# Mutating a minibinder against a bacterial Mrr domain protein

The binder covers a mostly helical face of its target, a bacterial protein containing a type IV restriction endonuclease Mrr domain. Leucines and aromatic rings make up much of this surface, with charged residues scattered around them. The binder is a 71-residue minibinder with three helices.

Target sequence: MFRDPTTYYLIKGILQAENDSKQRLGQKFADCLNLTPGSEGPDDGVDGSTYFEGKNIHFQSKLSSKPLDKDEARKYYSDIKYHQADVSIMLSGVGYKETFKERLYGHPDIHQVVIHLLTLQDLFENTEAFQNALKYLPPLEKLEGIVKSQAD

Starting binder sequence: SQEAYDKMIFELVVFIIKEFGKEGAFSDEELRLIFKNSLLPFRRRSERLYRRFLKKFSDNKLFQEVAKELQ

The predicted pose of the binder on its target:
């Protein structure tokens, strides 16, 4: 993984996109991860969710060009609690400030939740962090339907 | 599995190029790099995804140029 110009330019394009496009991409991420996409209504702090192996799975993306700050941690904690997550996966654009992590993990009850803080690079470069998060999700083999390999 | 991951990446890359390309998110040179570096892994690991990628962008002029360079 010395460097990958494709990952860099894909991420750059995503980070510069309009908010509506970022929202659609967040839902596309959820779909590709075999999660139920969030409703079309107001942003309720969820882009995808599912119930898997007895656990509530929560997925959210925040594709900011800046690292997520402690205000985003407050919103994220609220979303985790509102959606009763047992496992939560956050996909950030470029990462998280230390103050984000301090605020999030400073809540006494947050350690009951399995949390994966990812970046776009983790997803597109298949990092160990991304692979660890995938262990809590339905298998990727369950994609858009069983017949697509037959349609060629 | 690697195959499932590659399919996820295929779906995401296709979606991003088509939807974000409409907004001018990528210069022509950036798109050439994205096409080239997406095709090489598919060509190496999955003929099915490689052929589907070729189909998805068969009408794209920049893609046509990249595909000829890699044949």
């Amino acid at each position: 993984m010395f460097r990958d110009p494709t990952t860099y330019y894909l991420i750059k394009g995503i980070l510069q996109a309009e908010n509506d496009s970022k929202q659609r991409l967040g839902q596309k991420f959820a779909d590709c991860l075999n999660l139920t996409p969030g409703s079309e209504g107001p942003d309720d702090g969820v882009d995808g969710s599912t119930y898997f192996e007895g656990k509530n799975i929560h997925f959210q993306s925040k594709l900011s060009s800046k690292p997520l700050d402690k205000d985003e941690a407050r919103k994220y904690y609220s979303d985790i609690k509102y959606h009763q997550a047992d496992v939560s996966i956050m996909l950030s654009g470029v990462g998280y400030k230390e103050t984000f992590k301090e605020r999030l993990y400073g809540h006494p009850d947050i350690h009951q939740v399995v949390i994966h803080l990812l970046t776009l690079q983790d997803l597109f470069e298949n990092t160990e962090a991304f692979q660890n998060a995938l262990k809590y999700l339905p298998p990727l083999e369950k994609l858009e339907g069983i017949v697509k390999s037959q349609a060629d | 599995s690697q195959e499932a991951y590659d399919k996820m990446i295929f779906e995401l890359v296709v979606f991003i190029i088509k939807e974000f390309g409409k907004e001018g998110a990528f210069s022509d040179e950036e798109l050439r790099l994205i096409f080239k570096n997406s095709l090489l892994p598919f060509r190496r690991r999955s003929e099915r995804l490689y052929r589907r990628f070729l189909k998805k962008f068969s009408d794209n002029k920049l893609f046509q140029e990249v595909a000829k360079e890699l044949q």

All structures and binding effects described here come from computational prediction, not from experiments. A script chooses the mutations and applies them to the running best, initially the starting binder. Mutated residues always belong to the binder, and the residues they contact belong to the target.

## 1. F15Y, F26Y and E30D

The binder's Phe15 lies against target Arg24, Leu25 and Lys28, and Phe26 against Leu10 and Gly13. Glu30 touches Tyr9 and forms a salt bridge with Lys12. With these mutations, the binder's predicted hold on the target is essentially unchanged, so the running best stays.

Tyr15 keeps Leu25 and Lys28, Tyr26 adds a hydrogen bond to the Leu10 backbone, and Asp30 retains the salt bridge. Preserving the rings and the charge probably preserves the fit.

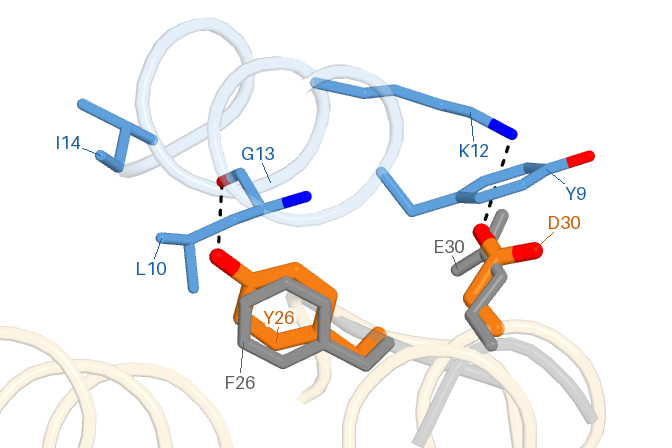
F26Y and E30D near target Tyr9, Leu10, Lys12 and Gly13, with old side chains gray, new ones orange and target residues blue. Throughout, dashed lines are the polar contacts of just the one model drawn; the text counts only contacts that most of the models share.

## 2. I9V, F15G and I16P

In helix 1, Ile9 touches target Phe124, Phe15 covers Arg24, Leu25 and Lys28, and Ile16 nestles among Leu10, Ile14, Leu25 and Phe124. The substitutions sharply reduce predicted affinity and are dropped.

Val9 and Gly15 make no lasting contact, and Pro16 reaches only Ile14. Besides removing nonpolar surface, glycine and proline probably destabilize the helix.

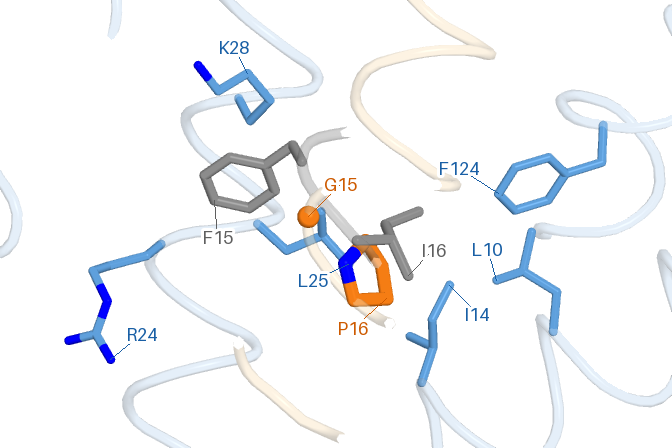
I16P and F15G near target Leu10, Ile14, Arg24, Leu25, Lys28 and Phe124.

## 3. K7A, F26N and I34E

Lys7 has no stable partner, Phe26 rests on target Leu10 and Gly13, and Ile34 on Thr6, Tyr9 and Leu10. Against the running best, this mutant is predicted to be far worse and is discarded.

Ala7 finds Val147, but Asn26 and Glu34 both disengage. Polar groups are probably poor partners for the nonpolar patch around Leu10, where burying them would cost their hydration.

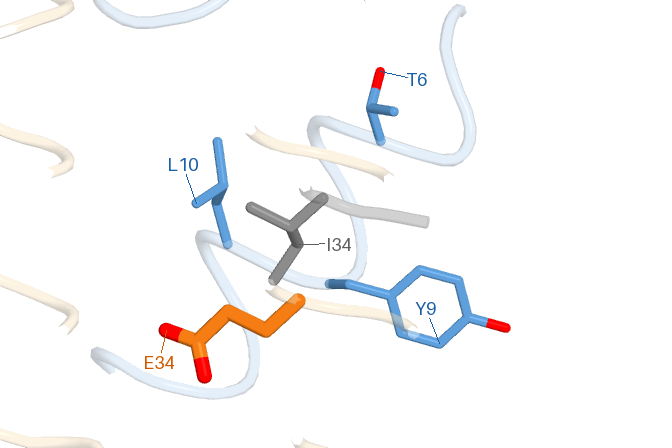
I34E near target Thr6, Tyr9 and Leu10.

## 4. A4N, I16W and I34F

Ala4 touches target Leu140 and Glu141. Ile16 contacts Leu10, Ile14, Leu25 and Phe124, while Ile34 meets Thr6, Tyr9 and Leu10. With these mutations, the modelled hold loosens greatly, and none is kept.

Asn4 retains its neighbours. Trp16 shifts toward Tyr9 and Gly13, abandoning Leu25 and Phe124, and Phe34 loses Thr6. The binder's Phe26 also leaves Leu10, suggesting that the added rings crowd this region.

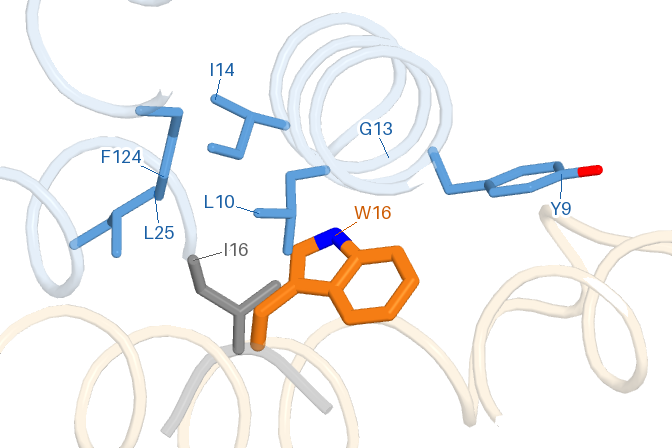
I16W near target Tyr9, Leu10, Gly13, Ile14, Leu25 and Phe124.

## 5. K7D, N37Y and P41S

Asn37 in helix 2 touches target Thr6, while Lys7 and Pro41 have no stable partners. The substitutions enhance predicted affinity, and this mutant becomes the running best.

Tyr37 lies against Pro5 and Ser41 grazes Asp4. Asp7 sits near the like-charged Glu144, which hardly explains a gain. A ring resting on proline, or a helix relieved of its own proline, may help, but the effects cannot be separated.

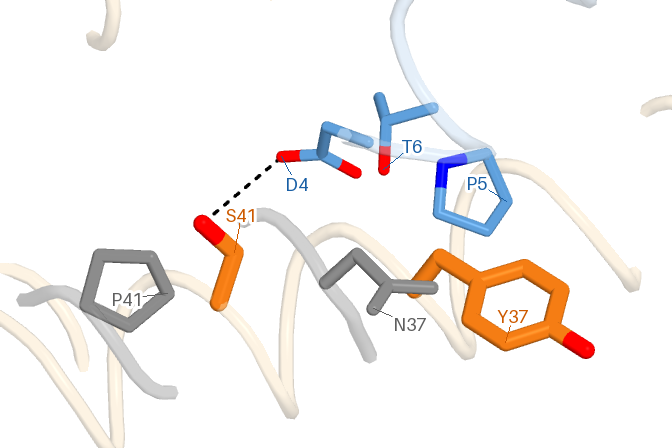
N37Y and P41S near target Asp4, Pro5 and Thr6.

## 6. F15V, F20Y and R52M

Phe15 spans target Arg24, Leu25 and Lys28, and Phe20 meets Ile14, Ala17, Ser21 and Leu25. Arg52 has no regular partner. The mutant is predicted to bind less well than the running best and is set aside.

Tyr20 adds Gly13 and a hydrogen bond to the Ser21 backbone, and Met52 reaches Leu143. Val15, however, keeps only Lys28, and the binder's Ile16 also loses Leu25. Uncovering that leucine may outweigh the additions.

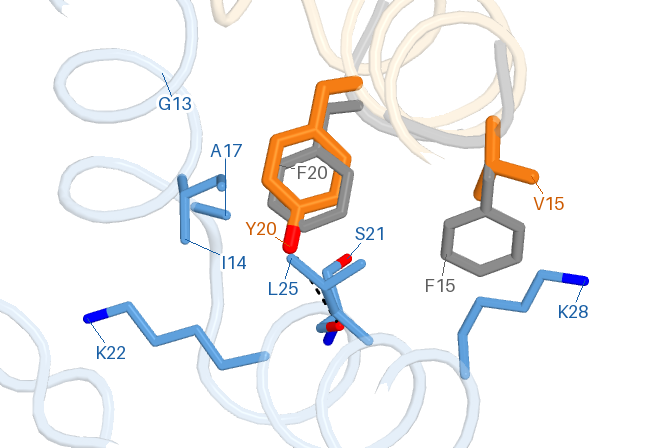
F20Y and F15V near target Gly13, Ile14, Ala17, Ser21, Leu25 and Lys28.

## 7. E11Q, L12D and I34M

In the running best, Glu11 touches target Leu143, Leu12 meets Phe29, Cys32 and Phe124, and Ile34 covers Tyr9 and Leu10. With these mutations, the computed hold is about the same, and they are not retained.

Gln11 adds Cys32, Met34 keeps its partners, and Asp12 touches only Phe29. Such tolerance of a charge in a nonpolar site is surprising. Gains elsewhere, including a hydrogen bond from the binder's Asp7 to the Leu143 backbone, may mask a cost.

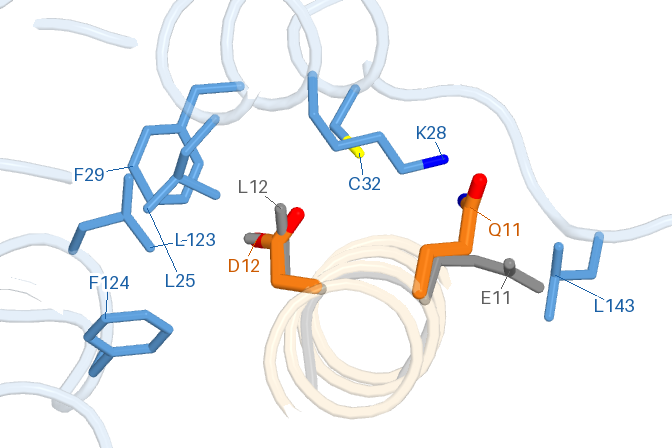
L12D and E11Q near target Phe29, Cys32, Phe124 and Leu143.

## 8. Y5S and F15E

Tyr5 hydrogen-bonds to the backbone of target Leu123, Phe124 and Asn126 and rests against Asn126 and Phe130. Phe15 covers Arg24, Leu25 and Lys28. The substitutions greatly reduce predicted affinity, so the running best stands.

Ser5 merely brushes its surroundings, apparently too short to replace either the ring or its hydrogen bonds. Glu15 keeps only Lys28, forming no salt bridge despite the basic residues nearby. Either loss could be costly.

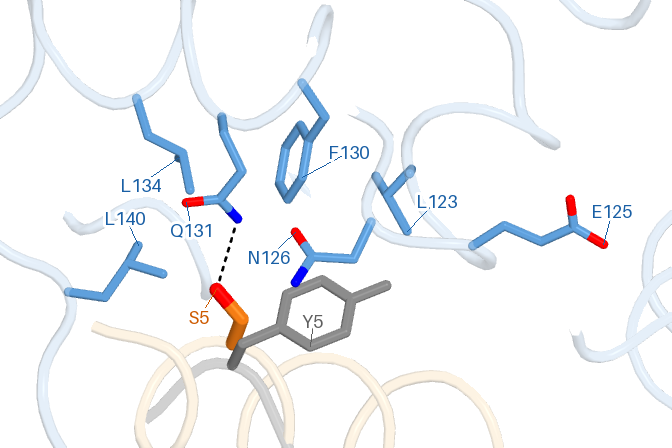
Y5S near target Leu123, Asn126, Phe130, Gln131, Leu134 and Leu140.

## 9. E3Y, I16V and F20P

Glu3 has no stable partner. Ile16 contacts target Leu10, Ile14, Leu25 and Phe124, and Phe20 contacts Ile14, Ala17, Ser21 and Leu25. The prediction puts this mutant below the running best, and it is dropped.

Tyr3 finds nothing, Val16 keeps only Leu10 and Ile14, and Pro20 skims Gly13 and Ala17. Thinner packing is a likely cause, and proline may also disturb the following loop, where the binder's Glu23 loses its hydrogen bond to target Glu18.

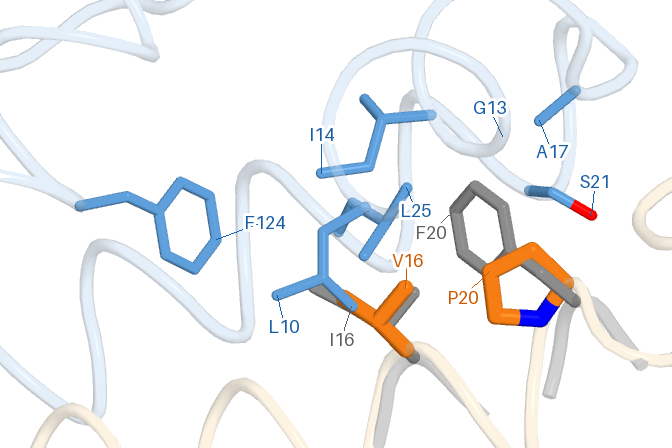
I16V and F20P near target Leu10, Gly13, Ile14, Ala17, Leu25 and Phe124.

## 10. E11Q and I34L

Glu11 lies against target Leu143, and Ile34 against Tyr9 and Leu10. With these mutations, the predicted hold tightens, giving a new running best.

Gln11 adds Cys32, while Leu34 keeps the same partners. The binder's Asp7 gains a hydrogen bond to the Leu143 backbone, Met8 reaches Leu140, and Val13 reaches Leu10. A neutral amide may suit its nonpolar neighbours better than a carboxylate, though leucine's helix preference could also contribute.

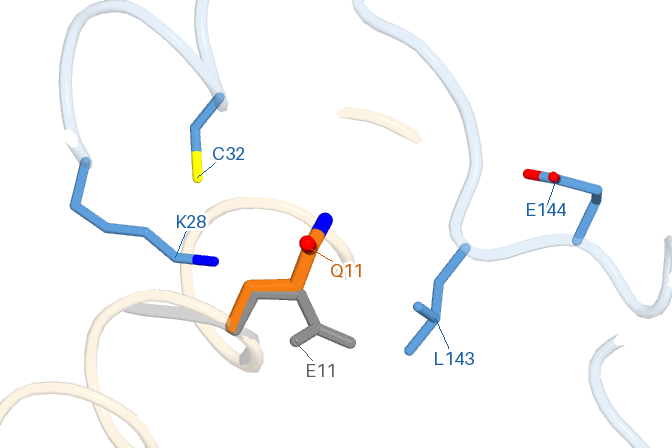
E11Q near target Lys28, Cys32, Leu143 and Glu144.

## 11. E3W, M8I and F15Q

Glu3 now forms a salt bridge with target Lys142. Met8 reaches Cys32, Leu123, Phe130 and Leu140, and Phe15 covers Arg24, Leu25 and Lys28. The substitutions reduce predicted affinity and are discarded.

Trp3 trades the salt bridge for contact with Ile146, Ile8 touches only Phe29 and Cys32, and Gln15 only Lys28. Branched isoleucine probably lacks methionine's flexible reach, but all three mutations give something up.

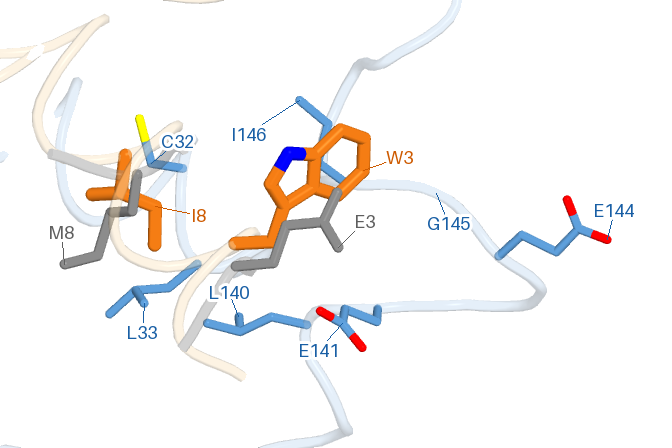
M8I and E3W near target Cys32, Leu140, Glu141 and Ile146.

## 12. I9M and S38T

Ile9 rests on target Phe124, and Ser38 only brushes Thr6. This mutant is predicted to be equivalent to the running best, which remains in place.

Met9 and Thr38 reproduce those contacts, although the binder's Leu12 slips off Phe124. Similar chemistry seems sufficient at both positions.

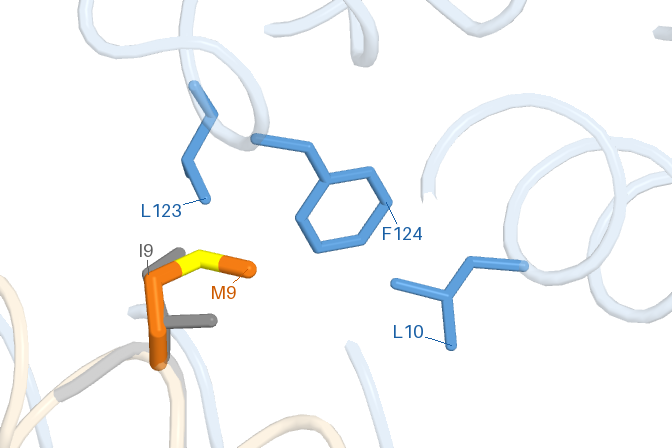
I9M near target Leu10, Leu123 and Phe124.

## 13. F20H and L33F

Phe20 contacts target Ile14, Ala17, Ser21 and Leu25, while Leu33 touches Tyr9. With these mutations, the modelled hold loosens, and neither is kept.

His20 hydrogen-bonds to the Gly13 backbone but loses Ser21 and Leu25. Phe33 adds Pro5, while the binder's Tyr37 loses Tyr9 and its backbone hydrogen bond to Thr6. Histidine may be too polar for its site, or Phe33 may displace Tyr37.

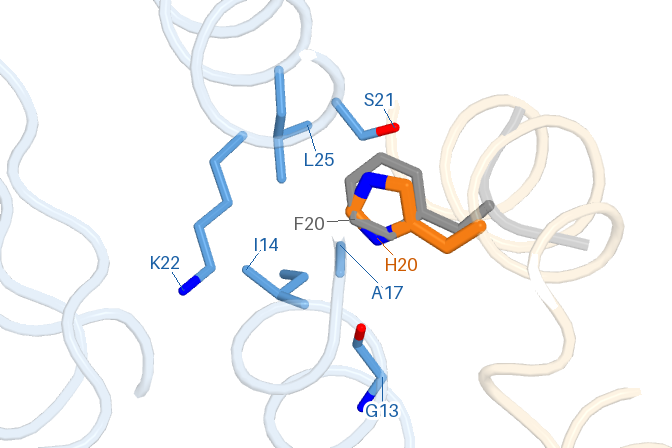
F20H near target Gly13, Ile14, Ala17, Ser21 and Leu25.

## 14. F26Y and R52L

At this stage Phe26 touches target Gly13, and Arg52 touches Leu143. The substitutions are roughly neutral for predicted affinity and are not carried forward.

Tyr26 adds packing on Tyr9 and hydrogen bonds to the Tyr9 and Leu10 backbone, while Leu52 disengages. The changes may cancel, or both may matter little.

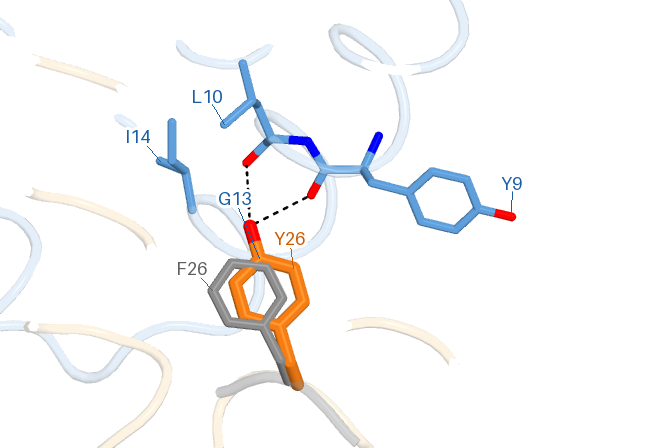
F26Y near target Tyr9, Leu10, Gly13 and Ile14.

## 15. F10Y, F20I and F26Y

Phe10 touches target Leu143, Phe20 meets Ile14, Ala17, Ser21 and Leu25, and Phe26 rests on Gly13. The mutant is predicted to bind better than the running best and replaces it.

Tyr10 keeps Leu143, and Tyr26 adds packing and a backbone hydrogen bond at Tyr9. Ile20 settles on Gly13, Ile14 and Ala17, and both it and the binder's Ile16 lose Leu25. A compact nonpolar side chain may suit the shallow surface over glycine and alanine. F26Y appeared earlier without a net gain, and no mutation here is tested alone.

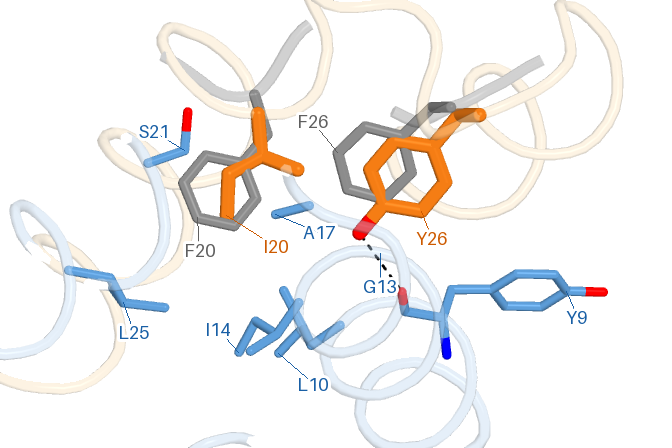
F20I and F26Y near target Tyr9, Gly13, Ile14, Ala17 and Leu25.

## 16. A4T, E30L and L49D

Ala4 touches target Leu140, Glu30 contacts Tyr9 and forms a salt bridge with Lys12, and Leu49 grazes Leu143. With these mutations, the predicted hold loosens, so the running best stays.

Thr4 keeps Leu140, Asp49 makes no lasting contact, and Leu30 still touches Tyr9 and Lys12 but cannot pair charges. The lost salt bridge is a plausible cause, consistent with the earlier tolerance of Asp30, although Asp49 might also unsettle helix 3.

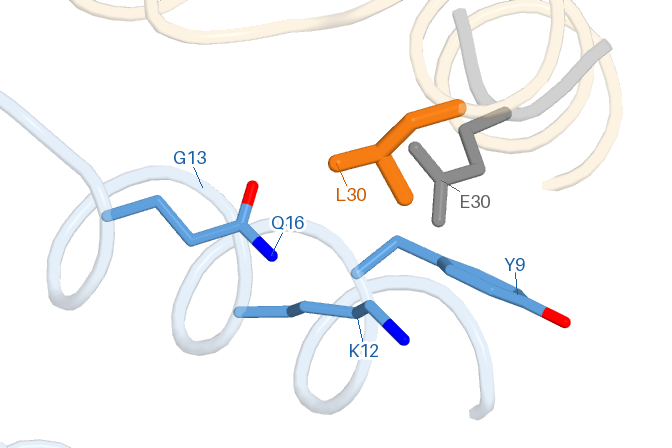
E30L near target Tyr9, Lys12, Gly13 and Gln16.

## 17. D7A and L12K

Asp7 touches target Leu143 and hydrogen-bonds to its backbone, while Leu12 meets Phe29, Cys32 and Phe124. The substitutions sharply reduce predicted affinity and are dropped.

Ala7 touches Val147 instead, and the salt bridge between binder Glu3 and target Lys142 disappears. Lys12 of the binder lies against Leu25, Lys28 and Phe29. Since a mutant with aspartate here was tolerated, charge alone is an insufficient explanation. Repulsion from Lys28, the lost Asp7 hydrogen bond, or both may be responsible.

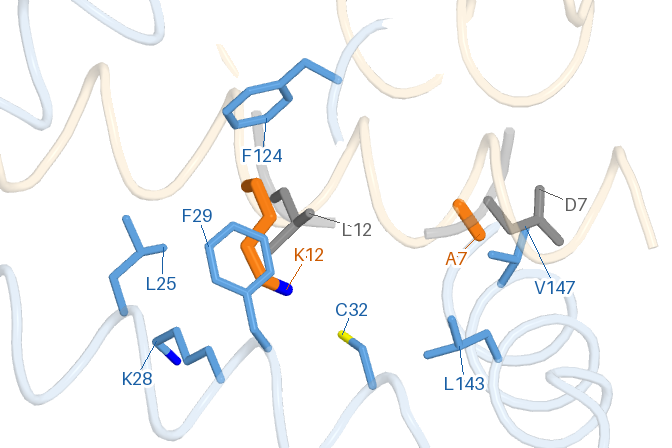
L12K and D7A near target Leu25, Lys28, Phe29, Leu143 and Val147.

## 18. Q11N and L33R

Gln11 contacts target Cys32 and Leu143, and Leu33 touches Tyr9. The prediction places this mutant about level with the running best, and it is not adopted.

Asn11 only brushes Lys28, Cys32, Leu143 and Gln150, suggesting that close packing there is dispensable. Arg33 keeps Tyr9, perhaps laying its hydrocarbon stem on the ring with its charge exposed to water.

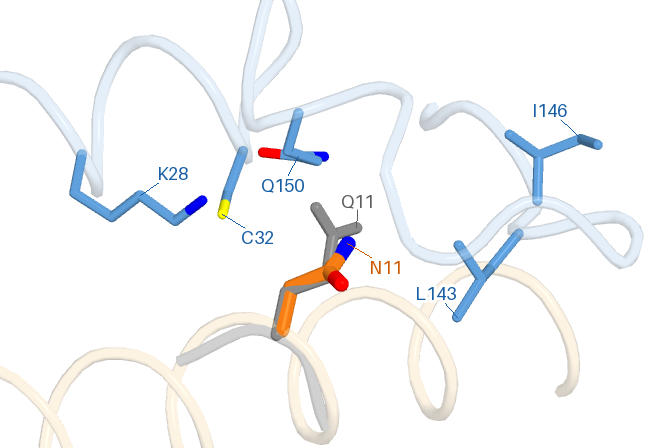
Q11N near target Lys28, Cys32, Leu143 and Gln150.

## What this target wants from a binder

The best design overall is mutant 15, carrying K7D, F10Y, E11Q, F20I, F26Y, I34L, N37Y and P41S. It is predicted to bind far better than the starting binder, with a confidently modelled interface.

Final binder sequence: SQEAYDDMIYQLVVFIIKEIGKEGAYSDEELRLLFKYSLLSFRRRSERLYRRFLKKFSDNKLFQEVAKELQ

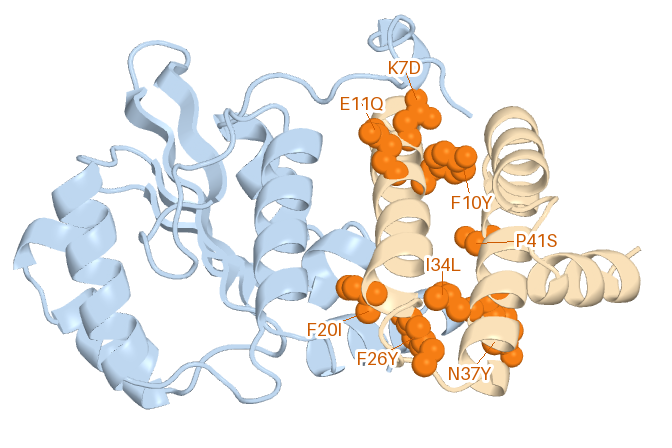
The final complex, with the target pale blue, the binder pale orange and side chains that differ from the start as orange spheres.

Because the mutations come in groups, preferences at single positions are inferences. The predictions favor a largely nonpolar face on binder helix 1: tyrosine at 5 for the target backbone near Phe124, flexible methionine at 8, an aromatic ring at 15 over Leu25 and Lys28, and isoleucine at 16 and 20 around Ile14. Leucine at 12 and isoleucine or methionine at 9 suit the patch around Phe124.

Around target Tyr9 and Leu10, they favor an aromatic residue at binder position 26 and an aliphatic one at 34, with tyrosine at 37 against Pro5. At the edges, they favor an acid at 30 for target Lys12, and aspartate at 7 and a neutral amide at 11 beside Leu143. Positions 33 and 38 appear more permissive.

The predictions argue against proline or glycine in helix 1, small or polar replacements for the rings at 5, 15 and 26, lysine at 12, a charge at 34, and bulky rings at 16 and 34 together. They favor preserving a close nonpolar fit over adding a hydrogen bond at its expense.